# Reading a minibinder's interface with a Bacteroidota acyltransferase

The target is an acyltransferase from Bacteroidota, possibly just one domain of the full protein.

Target sequence: MILNRLFRKIRTSIFLHGLKEKGKYISLFFPLTIEGKSNVSIGSNTGIGSYVHIWGGGGVKIGSNVLIAAHCCITSLGHNYHSSKIREGSMISKSVSIEDDVWLGYNVTVLPGVTIGKGSVIGAGSVVCSDIPPYSIAVGNPAKVIKRRIM

The site is a helical stretch near the target's N-terminus, where leucines and isoleucines lie among basic residues, together with an adjoining lysine-rich loop. The binder is a helical protein of 92 residues.

Starting binder: GYGPEDAEAFVAKSLEEVAKDPTDANMNEIEKRLAEMTADMSLKQAQKVFMHLVAQAQKLDPDSPEFDLVGRLGGIVVIAMMKAKAEEAKNN

All structures and outcomes here are computed predictions, and none comes from an experiment. Each step makes one or more substitutions in the parent, the best binder so far.

## The target helix and its adjoining loop

How is predicted binding affected by changing proline 62 to serine, phenylalanine 67 to leucine and glycine 71 to serine? Very negatively. In the parent, Pro62 lies against target Arg5, Phe67 covers target Ile2, Arg5, Leu6 and Lys9, and Gly71 grazes the same helix. The variant has no reliable docked arrangement. Shrinking the aromatic side chain or crowding the glycine's space could be responsible, but the three substitutions cannot be separated.

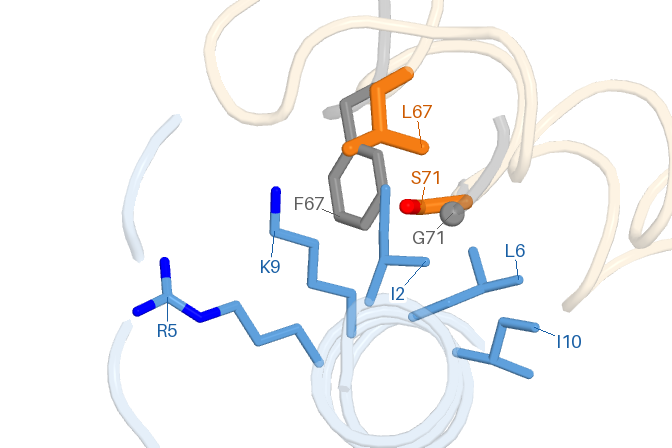
Phenylalanine 67 to leucine and glycine 71 to serine near target Leu6 and Lys9, with old side chains gray, new ones orange and target residues blue. In every panel, a dashed line is a polar contact in that particular model; a bond that most other predictions lack is treated as absent in the text.

Does it help or hurt to change threonine 23 to tryptophan, aspartate 24 to threonine and glycine 75 to threonine? It is predicted to hurt badly. The parent's Thr23 only brushes target Lys24, but its Asp24 hydrogen-bonds to target Ser44 and the Lys24 backbone. Gly75, in helix 4, faces target Ile10, Ser13 and Ile14, where a branched side chain may not fit. No convincing complex emerges.

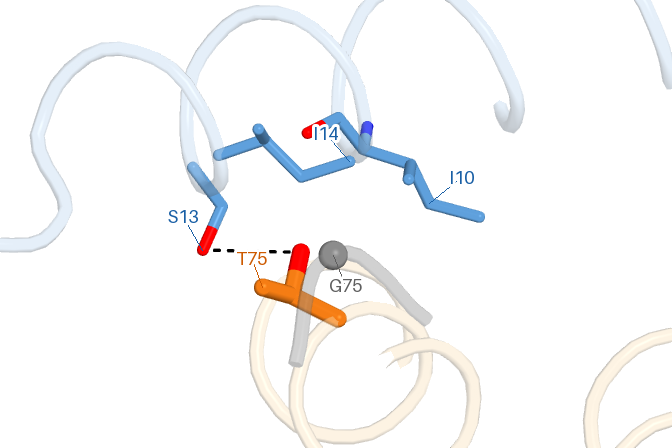
Glycine 75 to threonine beside target Ile10, Ser13 and Ile14.

Does changing aspartate 24 to asparagine, methionine 27 to glycine and glycine 75 to valine undermine the parent's modelled binding? Yes, severely, leaving the binder's placement uncertain. Met27 has no steady target contact, though glycine there could loosen helix 2. As in the previous step, Asp24 is replaced and position 75 gains a branched side chain, so both are suspects.

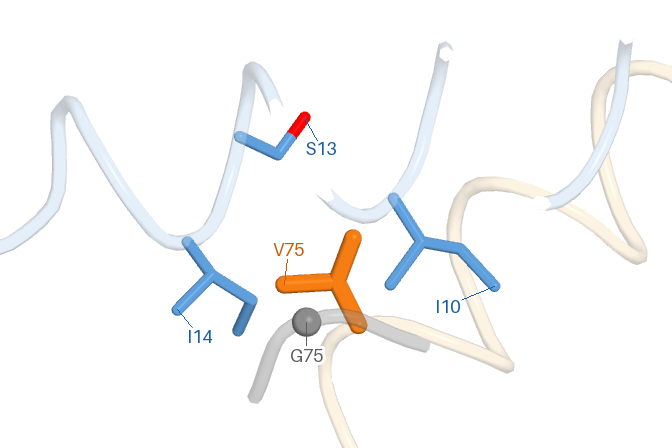
Glycine 75 to valine beside target Ile10, Ser13 and Ile14.

What happens to binding when the binder changes arginine 72 to tyrosine? It is predicted to improve. Arg72 makes a backbone hydrogen bond with target Ser13, whereas the tyrosine rests against target Lys24 and hydrogen-bonds to the backbone of target Tyr25. Binder Met27, Asn28 and Glu31 also pick up target Lys24, while binder Ile79 loses target Ile14. An aromatic ring suits a lysine's long carbon chain, and the fuller grip on the loop plausibly explains the gain. This variant becomes the parent.

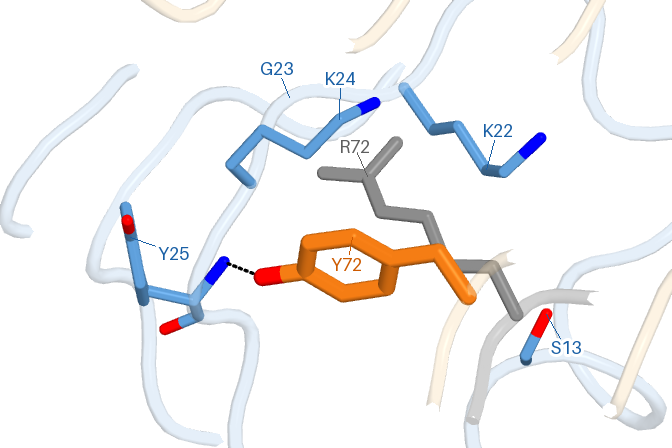
Arginine 72 to tyrosine near target Ser13, Lys24 and Tyr25.

## Binder helices 2, 3 and 4

Does changing aspartate 68 to methionine gain or lose affinity? It loses a great deal of predicted affinity. Asp68, in helix 4, forms a salt bridge with target Lys9 and both touches and hydrogen-bonds to target Tyr25, linking the target's helix and loop. Methionine is a poor substitute for these polar interactions, which may be why the variant finds no dependable position.

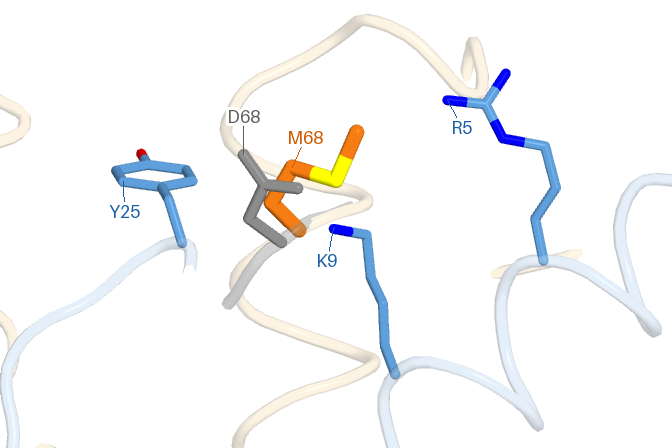
Aspartate 68 to methionine, overlaid on the parent's pose near target Lys9 and Tyr25.

How does modelled binding respond to changing glycine 74 to glutamine? Very poorly. Gly74, in helix 4, only just reaches target Ile10, yet this substitution alone leaves no credible complex. A glycine with little contact can still matter: having no side chain may be what lets the helices approach closely.

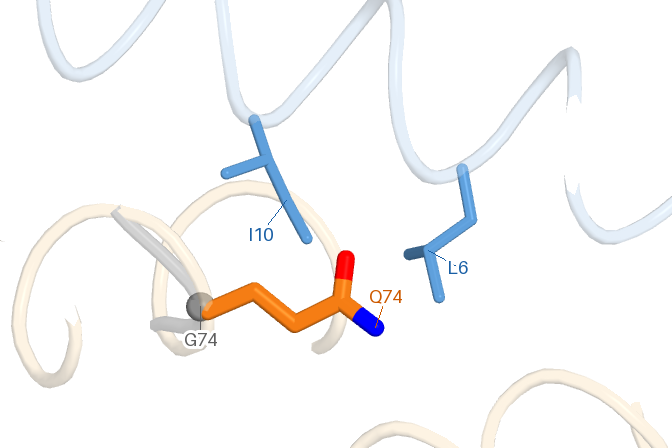
Glycine 74 to glutamine, overlaid on the parent's pose near target Leu6 and Ile10.

Is changing alanine 57 to leucine a help or a hindrance? The prediction makes it a major hindrance. Ala57, in helix 3, sits against target Leu6. Leucine would suit that partner chemically, but the variant no longer docks reliably, suggesting that a methyl group already fills the space.

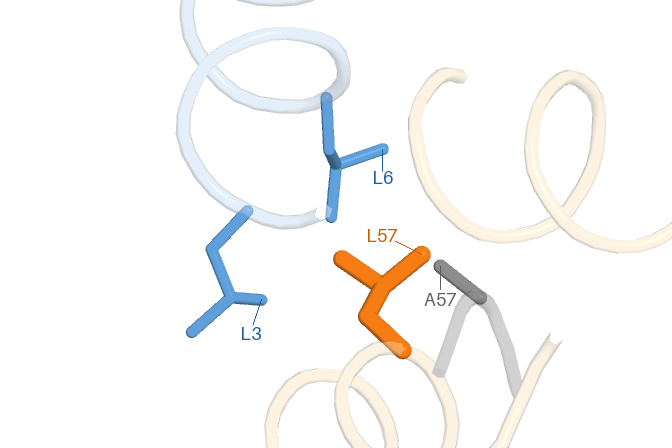
Alanine 57 to leucine, overlaid on the parent's pose near target Leu3 and Leu6.

Does changing aspartate 68 to glycine undercut what the parent does well? Yes, expected binding falls steeply, with no settled pose. Glycine offers no side chain to target Lys9 or Tyr25 and may also weaken helix 4. Since both methionine and glycine fare badly, the missing polar group is a likelier explanation than size.

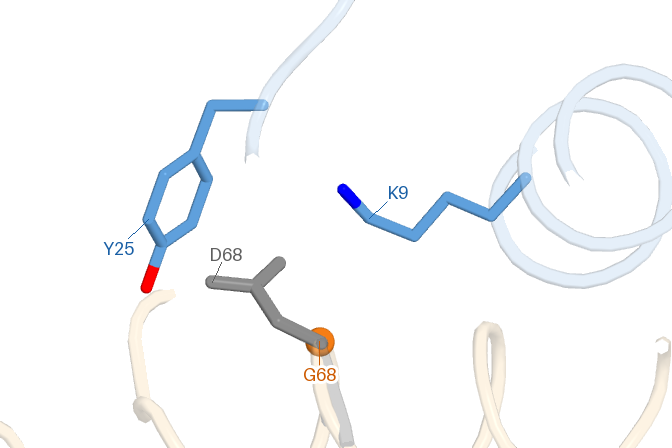
Aspartate 68 to glycine, overlaid on the parent's pose near target Lys9 and Tyr25.

What becomes of binding on changing glutamate 31 to asparagine, valine 70 to arginine and valine 78 to phenylalanine? It probably deteriorates sharply, as no trustworthy complex is modelled. The parent's Glu31 forms a salt bridge with target Lys24, Val70 skims target Leu6, and Val78 leans on target Ile14. The variant removes a complementary charge and adds two bulky groups near hydrophobic partners, and any of these could contribute.

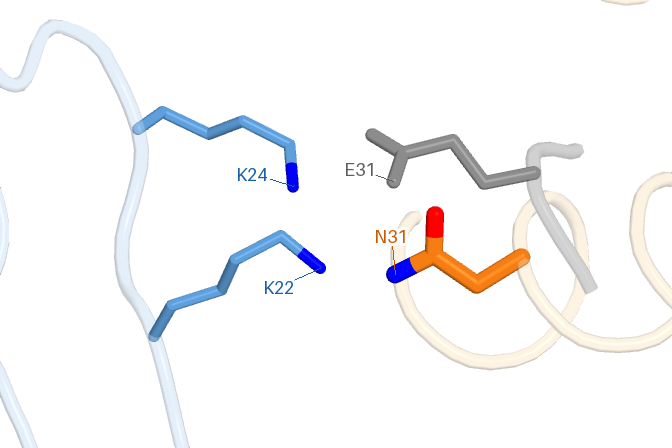
Glutamate 31 to asparagine, overlaid on the parent's pose near target Lys22 and Lys24.

Is affinity gained or lost by changing methionine 82 to leucine? Neither, as predicted affinity stays about level. Neither side chain makes steady contact with the target from this spot in helix 4, so the interface probably has little to notice. The parent keeps Met82.

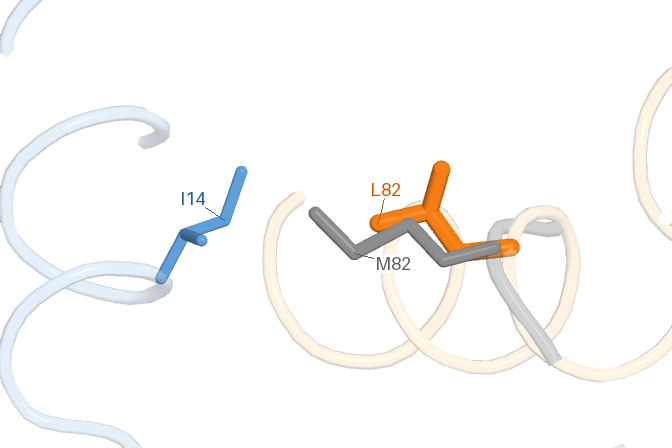
Methionine 82 to leucine, with target Ile14 nearby.

## Around the target's lysines

How is computed binding affected by changing aspartate 68 to glutamate? Positively. Glutamate keeps the salt bridge with target Lys9 and the contact with target Tyr25, while reaching target Lys24 and hydrogen-bonding to the Tyr25 backbone. Binder Tyr72 gives up its own bond to that backbone and gains contact with target Lys22. One extra methylene seems to let the acid span helix and loop more fully. Glu68 joins Tyr72 in the new parent.

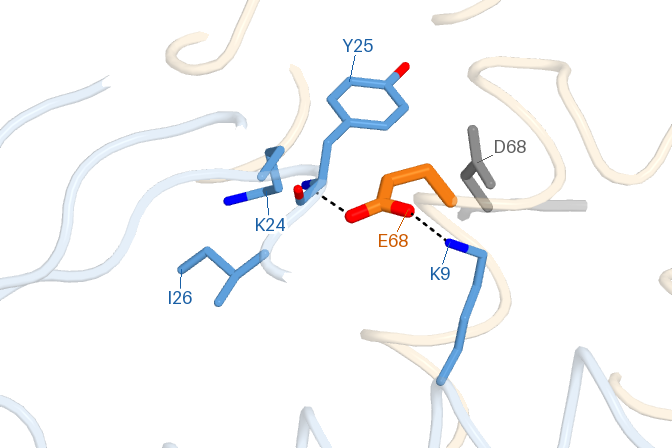
Aspartate 68 to glutamate among target Lys9, Lys24 and Tyr25.

Does changing glutamate 68 to glutamine hurt or help? Neither, to judge by the prediction. Glutamine replaces the salt bridge to target Lys9 with a hydrogen bond and still lies against target Tyr25. Binder Tyr72 recovers its bond to the Tyr25 backbone and leaves target Lys22. Position 68 therefore appears to need a polar partner for the lysine, though not necessarily a charged one. Glu68 stays.

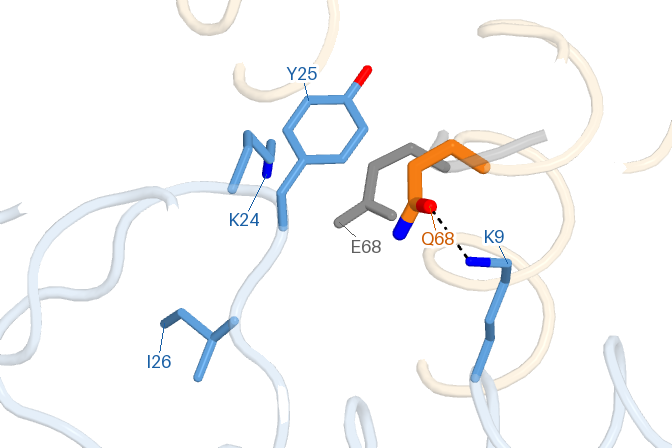
Glutamate 68 to glutamine among target Lys9, Lys24 and Tyr25.

Does changing glutamate 17 to alanine, methionine 27 to phenylalanine and tyrosine 72 to arginine undermine the parent? No, it builds on the parent's predicted binding. Position 17 has no steady target contact either way, and Phe27 takes over methionine's place against target Lys24. Like the tyrosine, Arg72 touches target Lys22 and hydrogen-bonds to the target Gly23 backbone. It also restores the backbone bond with target Ser13, although its charge sits near that of Lys22.

Target Lys24 trades its bonds with binder Asn28 and Glu31 for a salt bridge with binder Asp24 and a backbone hydrogen bond with binder Pro22. No single substitution can take the credit, and the preference at position 72 may depend on its neighbours. All three carry forward.

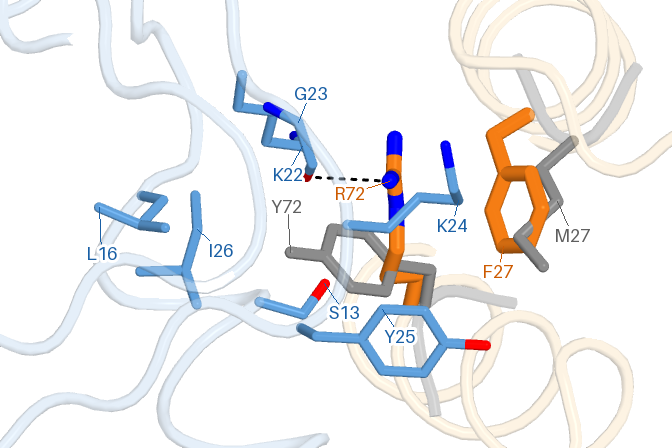
Tyrosine 72 to arginine and methionine 27 to phenylalanine near target Ser13, Lys22 and Lys24.

What happens to binding on changing glutamate 29 to alanine? It probably stays level. This helix 2 position has no lasting target contact with either side chain, so the acid appears dispensable despite the site's positive charge. The parent is unchanged.

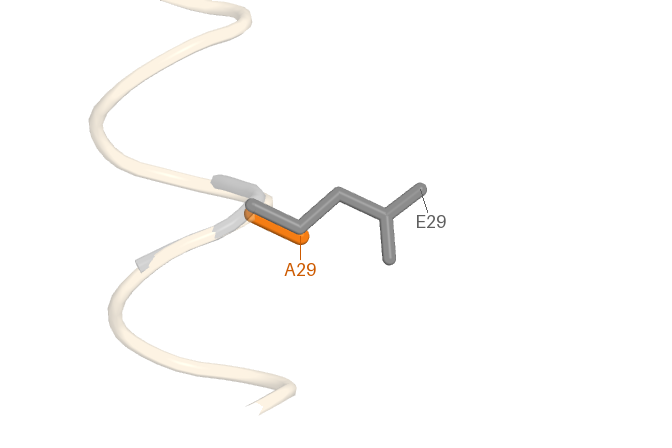
Glutamate 29 to alanine, with no target residue close enough to draw.

## The two ends of the interface

Does the binder gain or lose affinity by changing aspartate 24 to asparagine, proline 65 to glutamate and valine 78 to glutamate? It loses predicted affinity, though it still docks. Asn24 drops the salt bridge to target Lys24. Glu65 forms one instead and hydrogen-bonds to target Tyr25, which proline hardly touches. Binder Phe50 and Ile79 also gain target Phe7 and Ile14, respectively. However, Glu78 puts a charge against hydrophobic target Ile14, and that cost or the loss of Asp24 may outweigh the additions.

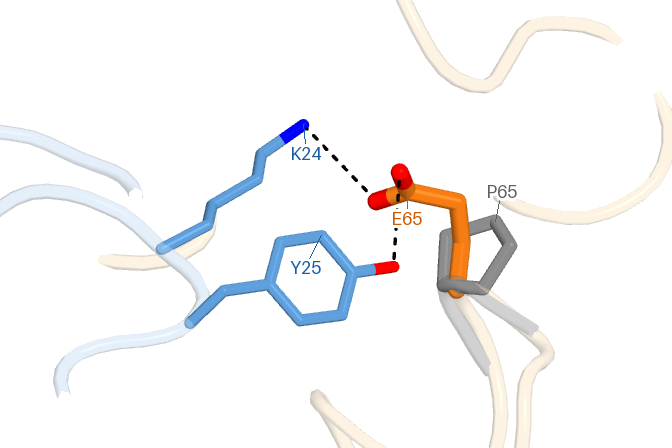
Proline 65 to glutamate beside target Lys24 and Tyr25.

How does predicted binding fare on changing alanine 57 to leucine, proline 62 to aspartate and glutamate 68 to lysine? Far worse, with no reliable placement. Leu57 is already disruptive alone in an earlier parent. Here the binder also gives up the proline that lies against target Arg5, and puts a positive charge where Glu68 pairs with target Lys9. Their separate costs remain unknown.

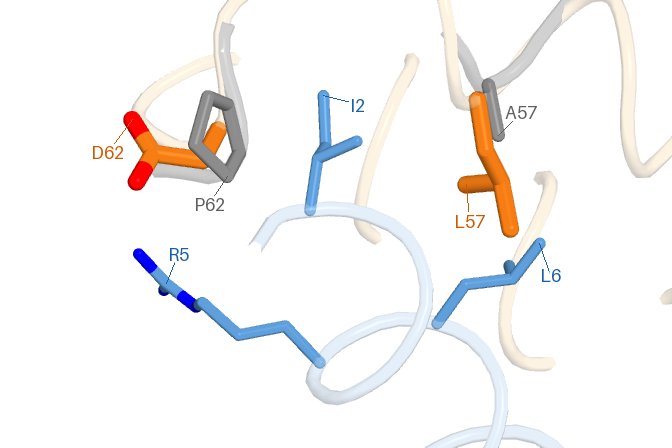
Proline 62 to aspartate and alanine 57 to leucine, overlaid on the parent's pose near target Arg5 and Leu6.

Does it help or hurt to change glutamine 58 to threonine, phenylalanine 67 to tyrosine and valine 78 to aspartate? It hurts modelled binding greatly, and the docking becomes uncertain. In the parent, Gln58 meets target Leu3, Phe67 covers the start of the target helix, and Val78 meets target Ile14. A shorter side chain, an added hydroxyl and an acid beside isoleucine could each disturb that packing.

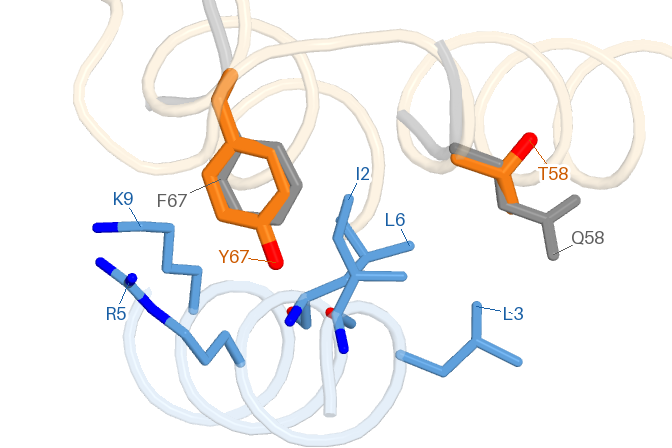
Phenylalanine 67 to tyrosine and glutamine 58 to threonine, overlaid on the parent's pose near target Ile2, Leu3 and Leu6.

## The whole interface

The best design carries Ala17, Phe27 and Glu68, with position 72 back at its original arginine. It is predicted to bind far better than the starting binder, through a confidently modelled interface.

Final binder: GYGPEDAEAFVAKSLEAVAKDPTDANFNEIEKRLAEMTADMSLKQAQKVFMHLVAQAQKLDPDSPEFELVGRLGGIVVIAMMKAKAEEAKNN

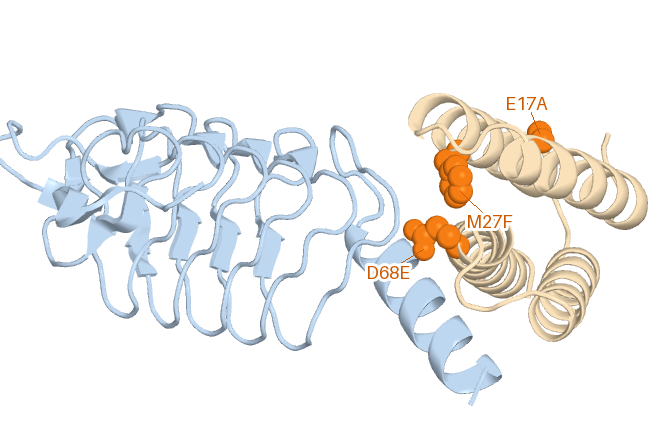
The final complex, with the target pale blue, the binder pale orange and side chains that differ from the start as orange spheres.

Along the target helix, the predictions favor close, largely nonpolar packing: binder Phe67 across Ile2, Arg5, Leu6 and Lys9, Ala57 on Leu6, Phe50 on Ile10, and Val78 on Ile14. Binder positions 57 and 74 should stay small. Keeping Gly71, Gly75 and Phe67 also looks prudent, though they change only alongside other substitutions.

Around the target's basic residues, the predictions favor well-placed polar partners. Binder position 68 does best with glutamate or glutamine reaching target Lys9 and Tyr25. Binder Asp24 and Phe27 hold target Lys24, Glu31 and Asp63 pair with target Lys22 and Arg5, and position 72 reaches the loop as either arginine or tyrosine, depending on context. The changes to avoid are added bulk where the helices meet, loss of the polar group at position 68 and, less certainly, an acid facing target Ile14.